The starting design was a helical minibinder of 94 residues, and it had no reliably defined position on its target, an MmcQ/YjbR family DNA-binding protein from Lactobacillales. All structures and binding effects described here were computed predictions, not measurements.

Target sequence: MTEKELIQIVIDETGGFLDHPFNGGSSHEKINWNIIRHHRNRKILAMVFIKDDHLLINLKLSPEHGEFARKLRGVEPGYHMNKTHWNTIDVNHCDVQPQELVGMIRESSALTEK

Starting design: MAAEILQQILELKKQMKKSASPSERRKLRRQIKKLLRKLAEEGFTEEEVEKIFNDPDYDIHDLLFEVIMFLRKNAARSPDIKAAIEEVMDFLDQ

The two are predicted to dock like this:
Amino acid sequence: MTEKELIQIVIDETGGFLDHPFNGGSSHEKINWNIIRHHRNRKILAMVFIKDDHLLINLKLSPEHGEFARKLRGVEPGYHMNKTHWNTIDVNHCDVQPQELVGMIRESSALTEK
Amino acid sequence: MAAEILQQILELKKQMKKSASPSERRKLRRQIKKLLRKLAEEGFTEEEVEKIFNDPDYDIHDLLFEVIMFLRKNAARSPDIKAAIEEVMDFLDQ
Repeated sequence: MTEKELIQIVIDETGGFLDHPFNGGSSHEKINWNIIRHHRNRKILAMVFIKDDHLLINLKLSPEHGEFARKLRGVEPGYHMNKTHWNTIDVNHCDVQPQELVGMIRESSALTEK
Repeated sequence: MAAEILQQILELKKQMKKSASPSERRKLRRQIKKLLRKLAEEGFTEEEVEKIFNDPDYDIHDLLFEVIMFLRKNAARSPDIKAAIEEVMDFLDQ
């Protein structure tokens, strides 16, 4: 799965929008962050980025779901985010099934929509 | 300057990590939020700041990340601001 494909999946599943594609931007960090937000409240619902050649996504999950999910290969506490709610998924090197990933994307959207 | 405010935030976060007192931690959290608001007011409208900073679903980490992304977009040319951002981000992952 490519970065562009993952971003499109998130947008299609949530109705969100890509705020700042930092390709060639003024960021001093080597990571280009793709921030997906809700139209209504502008809260971040997902972050898609590449780190060390791994495609990663930060998603908000309930603390209980996040604790269970982190037992799977390729799911870690959220990179640069609140570790209680946010989780980082290595989408091409994980035990998370595709339909489970979509469920997590939808959960992150629901938790940030309020 | 933004770099000085970021260094103050980092120091307060370090004090919060060391504190065992719930009341002291709440005081430190309020101080950090005030500094983040000061940074945000340079780039957000007053209306946007009120909406974001009065939202009960936005915790201090959410606010910190929003302010950092704004600074990267608008002020990242300064080496001092870049260095301060990286120190704060590294501390958050510990």

Edits are named by binder position. Each mutant was made from and compared with the current lead, initially the starting design.

## Mutant 1

Scoring Glu66Arg + Lys82Tyr predicted poorer binding. The edits removed an acid from helix 4 and a base from helix 5. Neither design settled on the target, so no contact explained the decline.

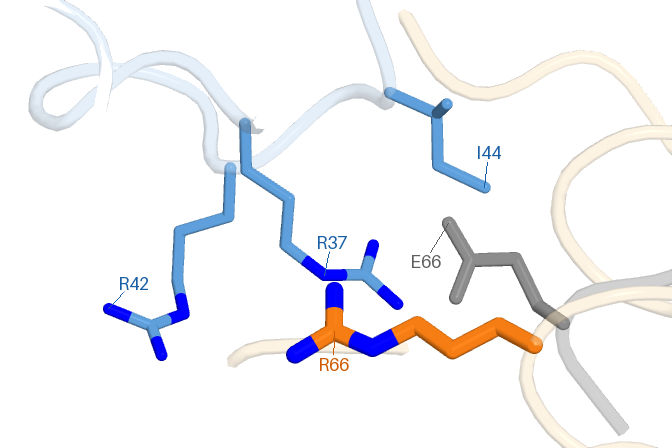
Glu66Arg with target Arg37, Arg42 and Ile44, showing the old side chain in gray, the new in orange and target residues in blue. Each close-up shows one of several predicted models, with close polar atoms joined by dashes; the discussion ignores those that don't recur across predictions.

## Mutant 2

The predicted effect of Tyr58Glu + Asp93Asn was weaker binding. A loop gained a negative charge and helix 5 lost one, but the binder's placement remained uncertain.

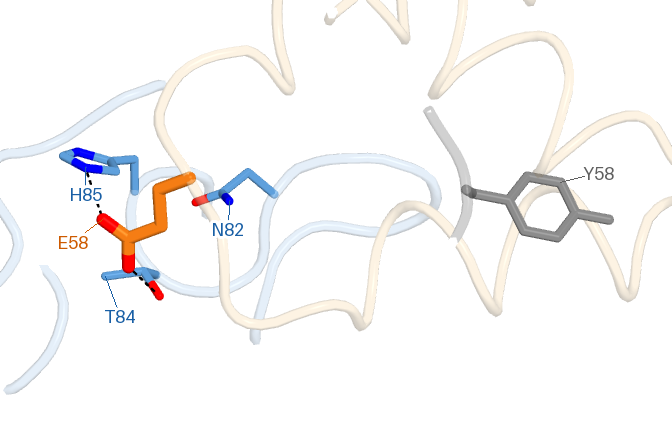
Tyr58Glu with target Asn82, Thr84 and His85, the old binder overlaid on the new pose.

## Mutant 3

The computed verdict on Tyr58Arg + Arg72Leu was reduced binding. The loop became more positive and helix 4 more hydrophobic, again without yielding a dependable pose.

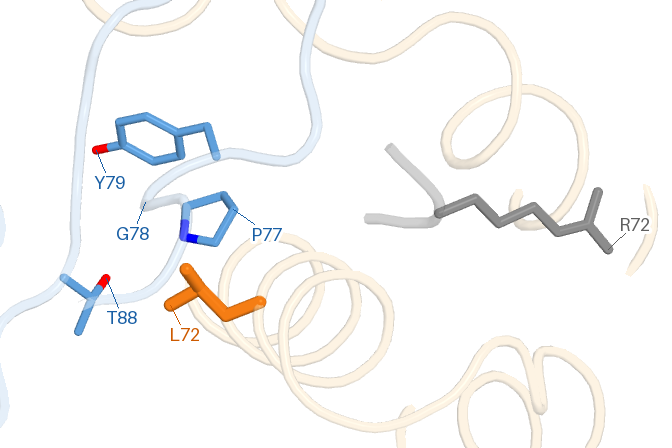
Arg72Leu with target Pro77, Gly78, Tyr79 and Thr88, the old binder overlaid on the new pose.

## Mutant 4

In silico, Asp55Asn + Glu86Met left affinity about the same. Asn55, in the loop, hydrogen-bonded to the backbone of target Asn41, while Met86 on helix 5 found no lasting partner. The starting design remained the current lead.

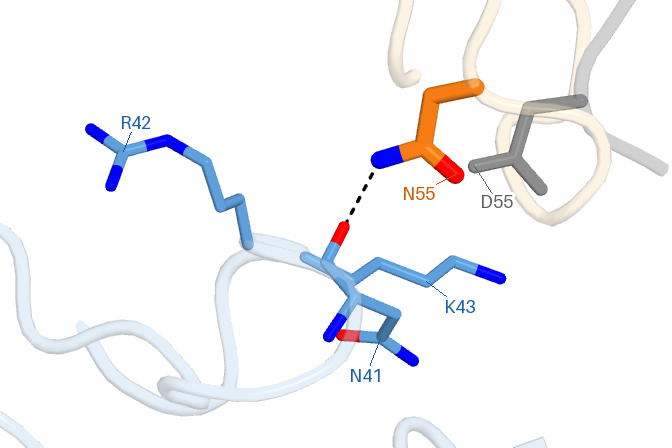
Asp55Asn with target Asn41, Arg42 and Lys43, the old binder overlaid on the new pose.

## Mutant 5

Scoring Tyr58Met + Lys73Leu predicted poorer binding. Aliphatic side chains in the loop and helix 4 did not anchor the binder, leaving no trustworthy contacts to interpret.

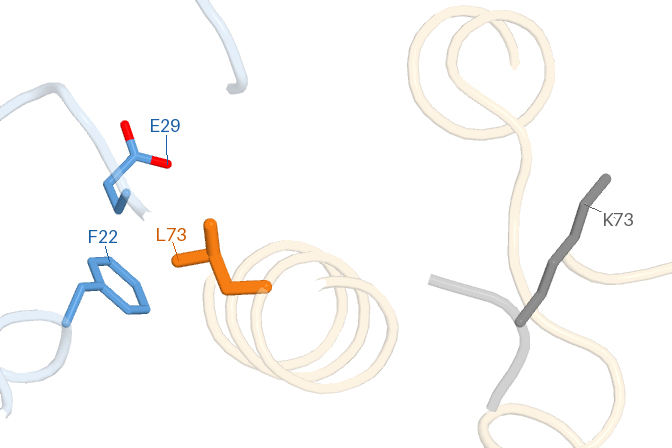
Lys73Leu with target Phe22 and Glu29, the old binder overlaid on the new pose.

## Mutant 6

The predicted effect of Tyr58Glu + Lys82Arg was stronger binding. The binder now adopted a defined pose, with Glu58 forming a salt bridge to target Lys43 and Arg82 resting against target Ser26. Glu58 had also appeared in mutant 2, so the accompanying edit evidently mattered: Arg82 may have helped here, or losing Asp93 may have hurt there. This mutant became the current lead.

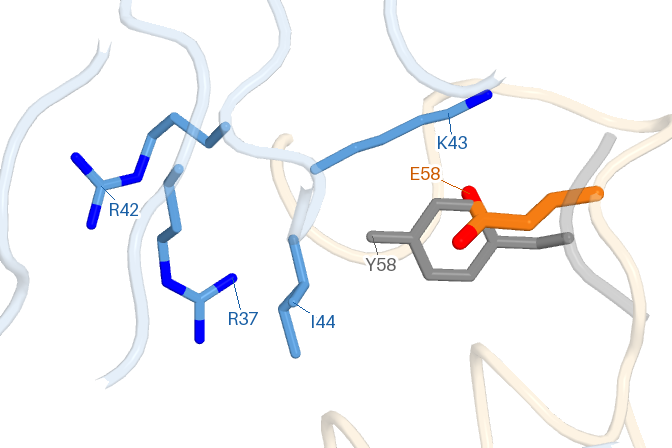
Tyr58Glu with target Arg37, Arg42, Lys43 and Ile44.

## Mutant 7

The computed verdict on Glu58Ile + Leu92Tyr was sharply reduced binding, and the pose became uncertain. Isoleucine could not keep the salt bridge to target Lys43. On helix 5, tyrosine brought bulk and a hydroxyl where leucine had packed against target His80. Either could have been responsible.

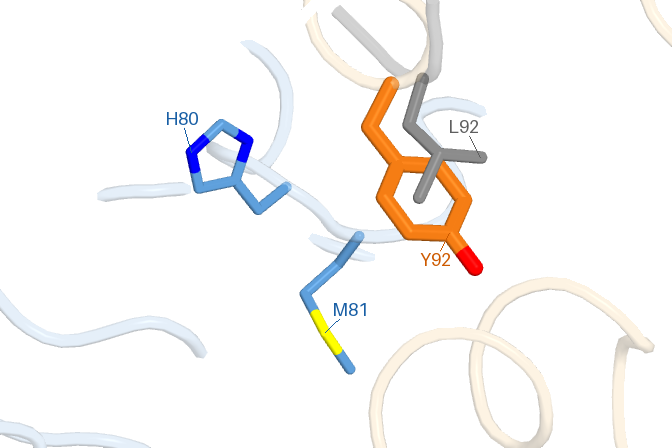
Leu92Tyr with target His80 and Met81.

## Mutant 8

In silico, Phe65Trp + Asp93Leu lowered affinity greatly and left no reliable pose. Phe65, on helix 4, had nestled among target Trp33, Ile44, Met47 and Met81, where tryptophan may have been too large. Asp93 had hydrogen-bonded to the backbone and side chain of target His80 and paired with target Lys83, interactions a leucine side chain cannot supply.

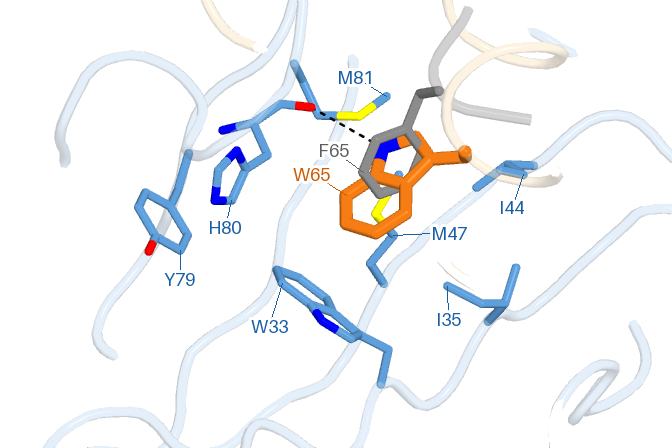
Phe65Trp with target Trp33, Ile44, Met47 and Met81.

## Mutant 9

Scoring Asp62Gln + Phe70Thr, both on helix 4, predicted better binding. Asp62 had formed a salt bridge with target Lys60 and a hydrogen bond with Trp86, whereas Gln62 only brushed target Ile44, Met81 and Trp86. Thr70 grazed target Phe22, where the phenylalanine had made no persistent contact.

The pose shifted. Binder Lys51 gained a salt bridge to target Asp19, although it also came against the like-charged Arg37. Binder Glu58, Phe65 and Glu86 lost contacts with target Lys43, Ile44 and His28, respectively. These exchanges did not clearly explain the gain. Both edits were carried into the current lead.

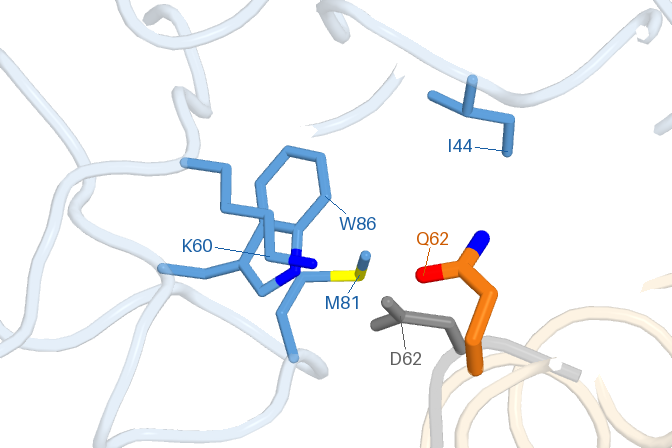
Asp62Gln with target Ile44, Lys60, Met81 and Trp86.

## Mutant 10

The expected effect of His61Leu + Thr70Asp was much weaker binding, with no settled pose. His61, on helix 4, had lain against target Met81 and Asn82 and hydrogen-bonded to the latter's backbone. Leucine lacks the polar atoms for that bond, and Asp70 introduced a charge at a position bordering target Phe22.

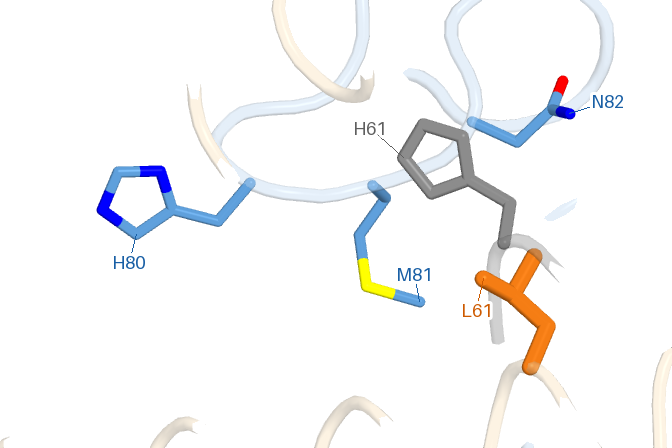
His61Leu with target His80, Met81 and Asn82.

## Mutant 11

The computed verdict on Lys51Leu + Ala75Arg was reduced binding. Leu51, on helix 3, gave up the salt bridge to target Asp19 and merely skimmed target Arg42. Arg75 reached target Ser26 as lightly as alanine had. Binder Asn54 also lost its hydrogen bond to the backbone of target Asn41. These polar losses may have outweighed new packing by binder Gln62 and Lys73.

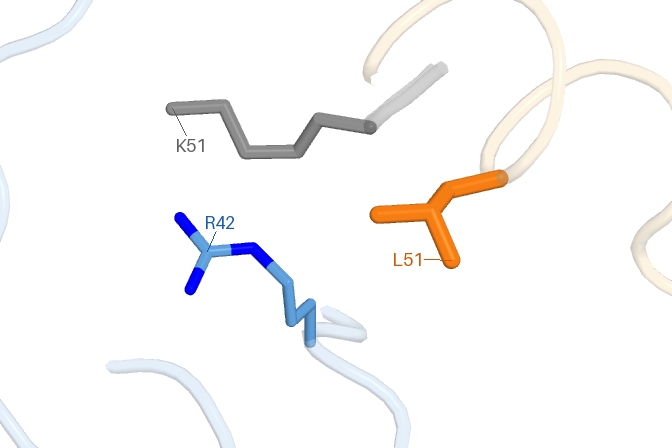
Lys51Leu with target Arg42, the old binder overlaid on the new pose.

## Mutant 12

In silico, His61Met + Ala75Tyr lowered affinity substantially. Met61 still leaned on target Asn82 but lost the backbone hydrogen bond and the contact with target Met81. Tyr75 made no stable contact. Together with mutant 10, this suggested that hydrophobic bulk could not replace the histidine.

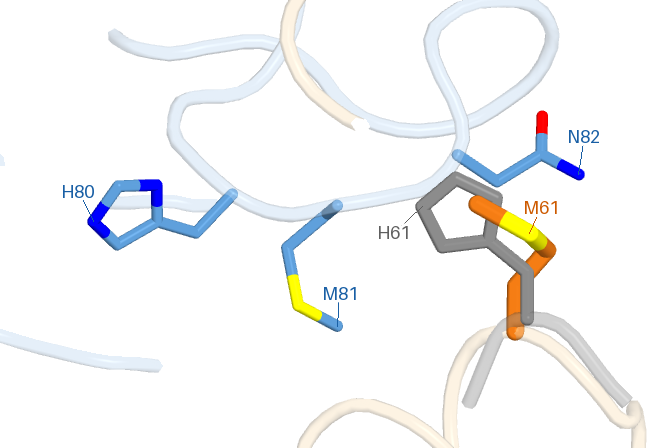
His61Met with target His80, Met81 and Asn82.

## Mutant 13

Scoring Glu66Arg + Asp93Glu predicted far poorer binding, and the pose was no longer defined. Glu66 had paired with target Arg37 and packed on Ile44, so reversing its charge probably caused repulsion. Glu93 kept its charge, but the extra methylene may have disturbed the bonds to target His80 and Lys83.

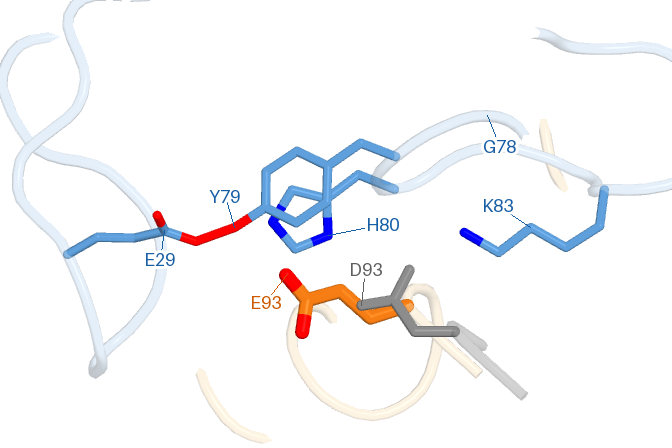
Asp93Glu with target Tyr79, His80 and Lys83.

## Mutant 14

The modelled effect of Gln62Phe + Gln94Glu was much weaker binding, without a dependable pose. Both glutamines had made only glancing contacts, Gln62 with target Ile44, Met81 and Trp86, and the terminal Gln94 with target Lys83. A rigid ring may not have fitted at 62, although the old contacts did little to explain so large a loss.

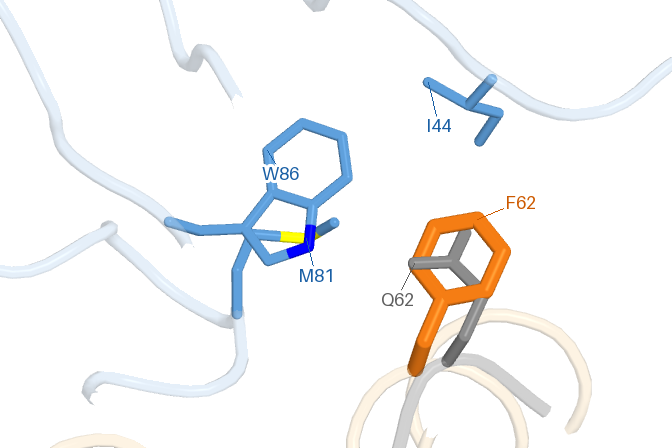
Gln62Phe with target Ile44, Met81 and Trp86.

## Mutant 15

The computed verdict on Glu50Arg + Met69Arg was greatly reduced binding, and the binder's placement became unreliable. Met69, on helix 4, had packed against target Phe22 and Trp33, a surface probably better suited to a nonpolar side chain. Arg50 added a positive charge where glutamate had just reached target Arg42.

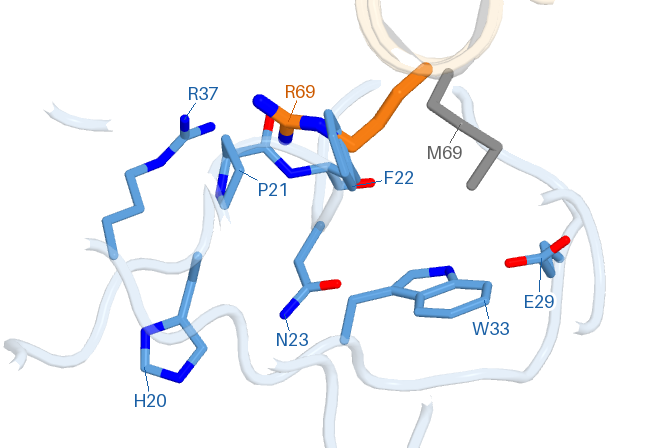
Met69Arg with target Phe22, Glu29, Trp33 and Arg37, the mutant overlaid on the earlier pose.

## Mutant 16

In silico, Arg82Lys + Gln94Met lowered affinity steeply. Lys82 lost arginine's faint contact with target His28, while Met94 grazed target Lys83 as glutamine had. A backbone-to-backbone hydrogen bond between binder Lys73 and target Ser26 also disappeared. These small differences did not readily account for the drop.

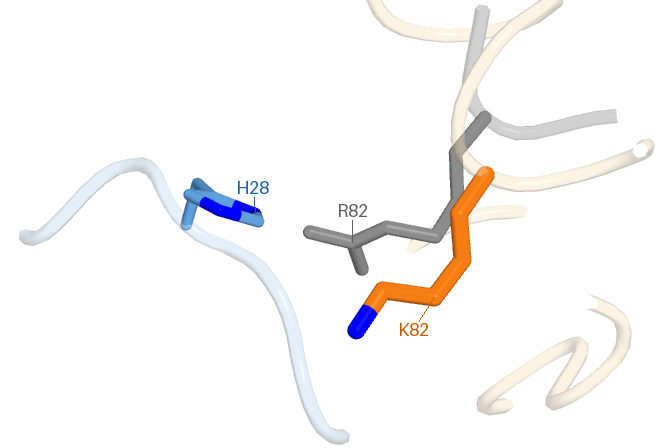
Arg82Lys with target His28.

## Mutant 17

Scoring Glu58Asp + Glu66Asp predicted far poorer binding, with no secure pose. Both edits kept the charge but shortened the side chain. Glu58 had only brushed target Lys43, whereas Glu66 had bridged to target Arg37 and packed on Ile44, so lost reach at 66 was a plausible cause.

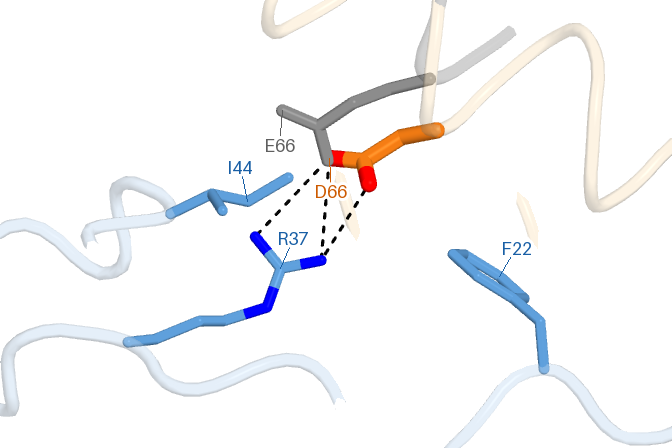
Glu66Asp with target Phe22, Arg37 and Ile44.

## Mutant 18

The predicted effect of Met89Leu + Leu92Phe was much stronger binding. On helix 5, Leu89 preserved methionine's packing against target His80. Phe92 now packed against that histidine too, where leucine had only skimmed target His80, Met81 and Lys83. Closer packing may have outweighed two lost hydrogen bonds, from binder Asp59 to target Asn82 and from binder Lys73 to target Ser26, although neither edit was tested alone. Both were kept.

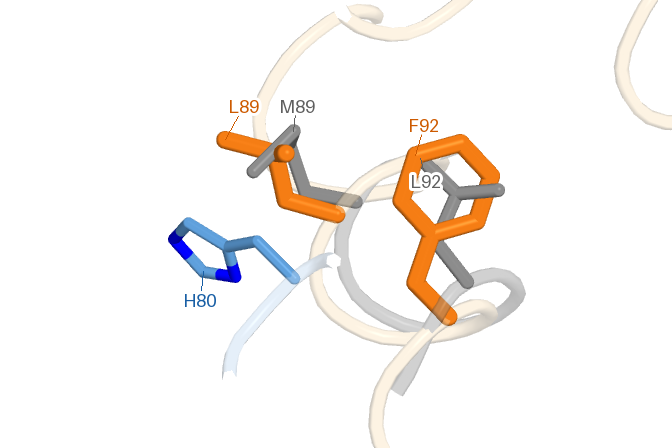
Leu92Phe and Met89Leu with target His80.

## The final design and its interface

Mutant 18 was the best design overall, with a well-defined interface and far better predicted binding than the start. It carried Tyr58Glu + Asp62Gln + Phe70Thr + Lys82Arg + Met89Leu + Leu92Phe.

Final design: MAAEILQQILELKKQMKKSASPSERRKLRRQIKKLLRKLAEEGFTEEEVEKIFNDPDEDIHQLLFEVIMTLRKNAARSPDIRAAIEEVLDFFDQ

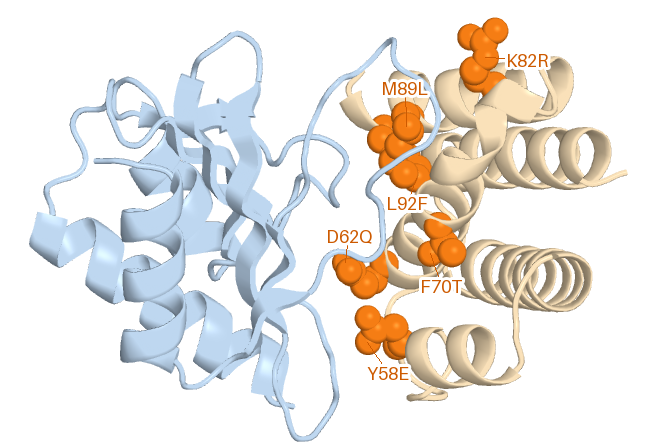
The final complex, with the target in pale blue, the binder in pale orange and side chains differing from the start as orange spheres.

Because edits came in pairs, preferences at single positions remained inferences. The predictions favored a nonpolar center on helix 4, with binder Phe65 against target Phe22, Met47, His80 and Met81, and binder Met69 against target Phe22 and Trp33. They also favored enclosing target His80 with the hydrophobic Leu89 and Phe92 and the hydrogen-bonding His61 and Asp93, the last also pairing with target Lys83.

Around this center, the models favored complementary charges: binder Glu66 with target Arg37, binder Asp55 and Glu58 with target Lys43, and binder Arg72 with target Glu29. Binder Asn54 and Lys73 added hydrogen bonds to the target backbone at Asn41 and Pro21.

The predictions argued against hydrophobic replacements for binder His61 or Asp93, positive charge at 66 or 69, and larger rings at 62 or 65. Tyrosine at 92 appeared only in a mutant that fared much worse, as did changes in the length of the acids at 58, 66 and 93, suggesting that fit and reach mattered as well as charge.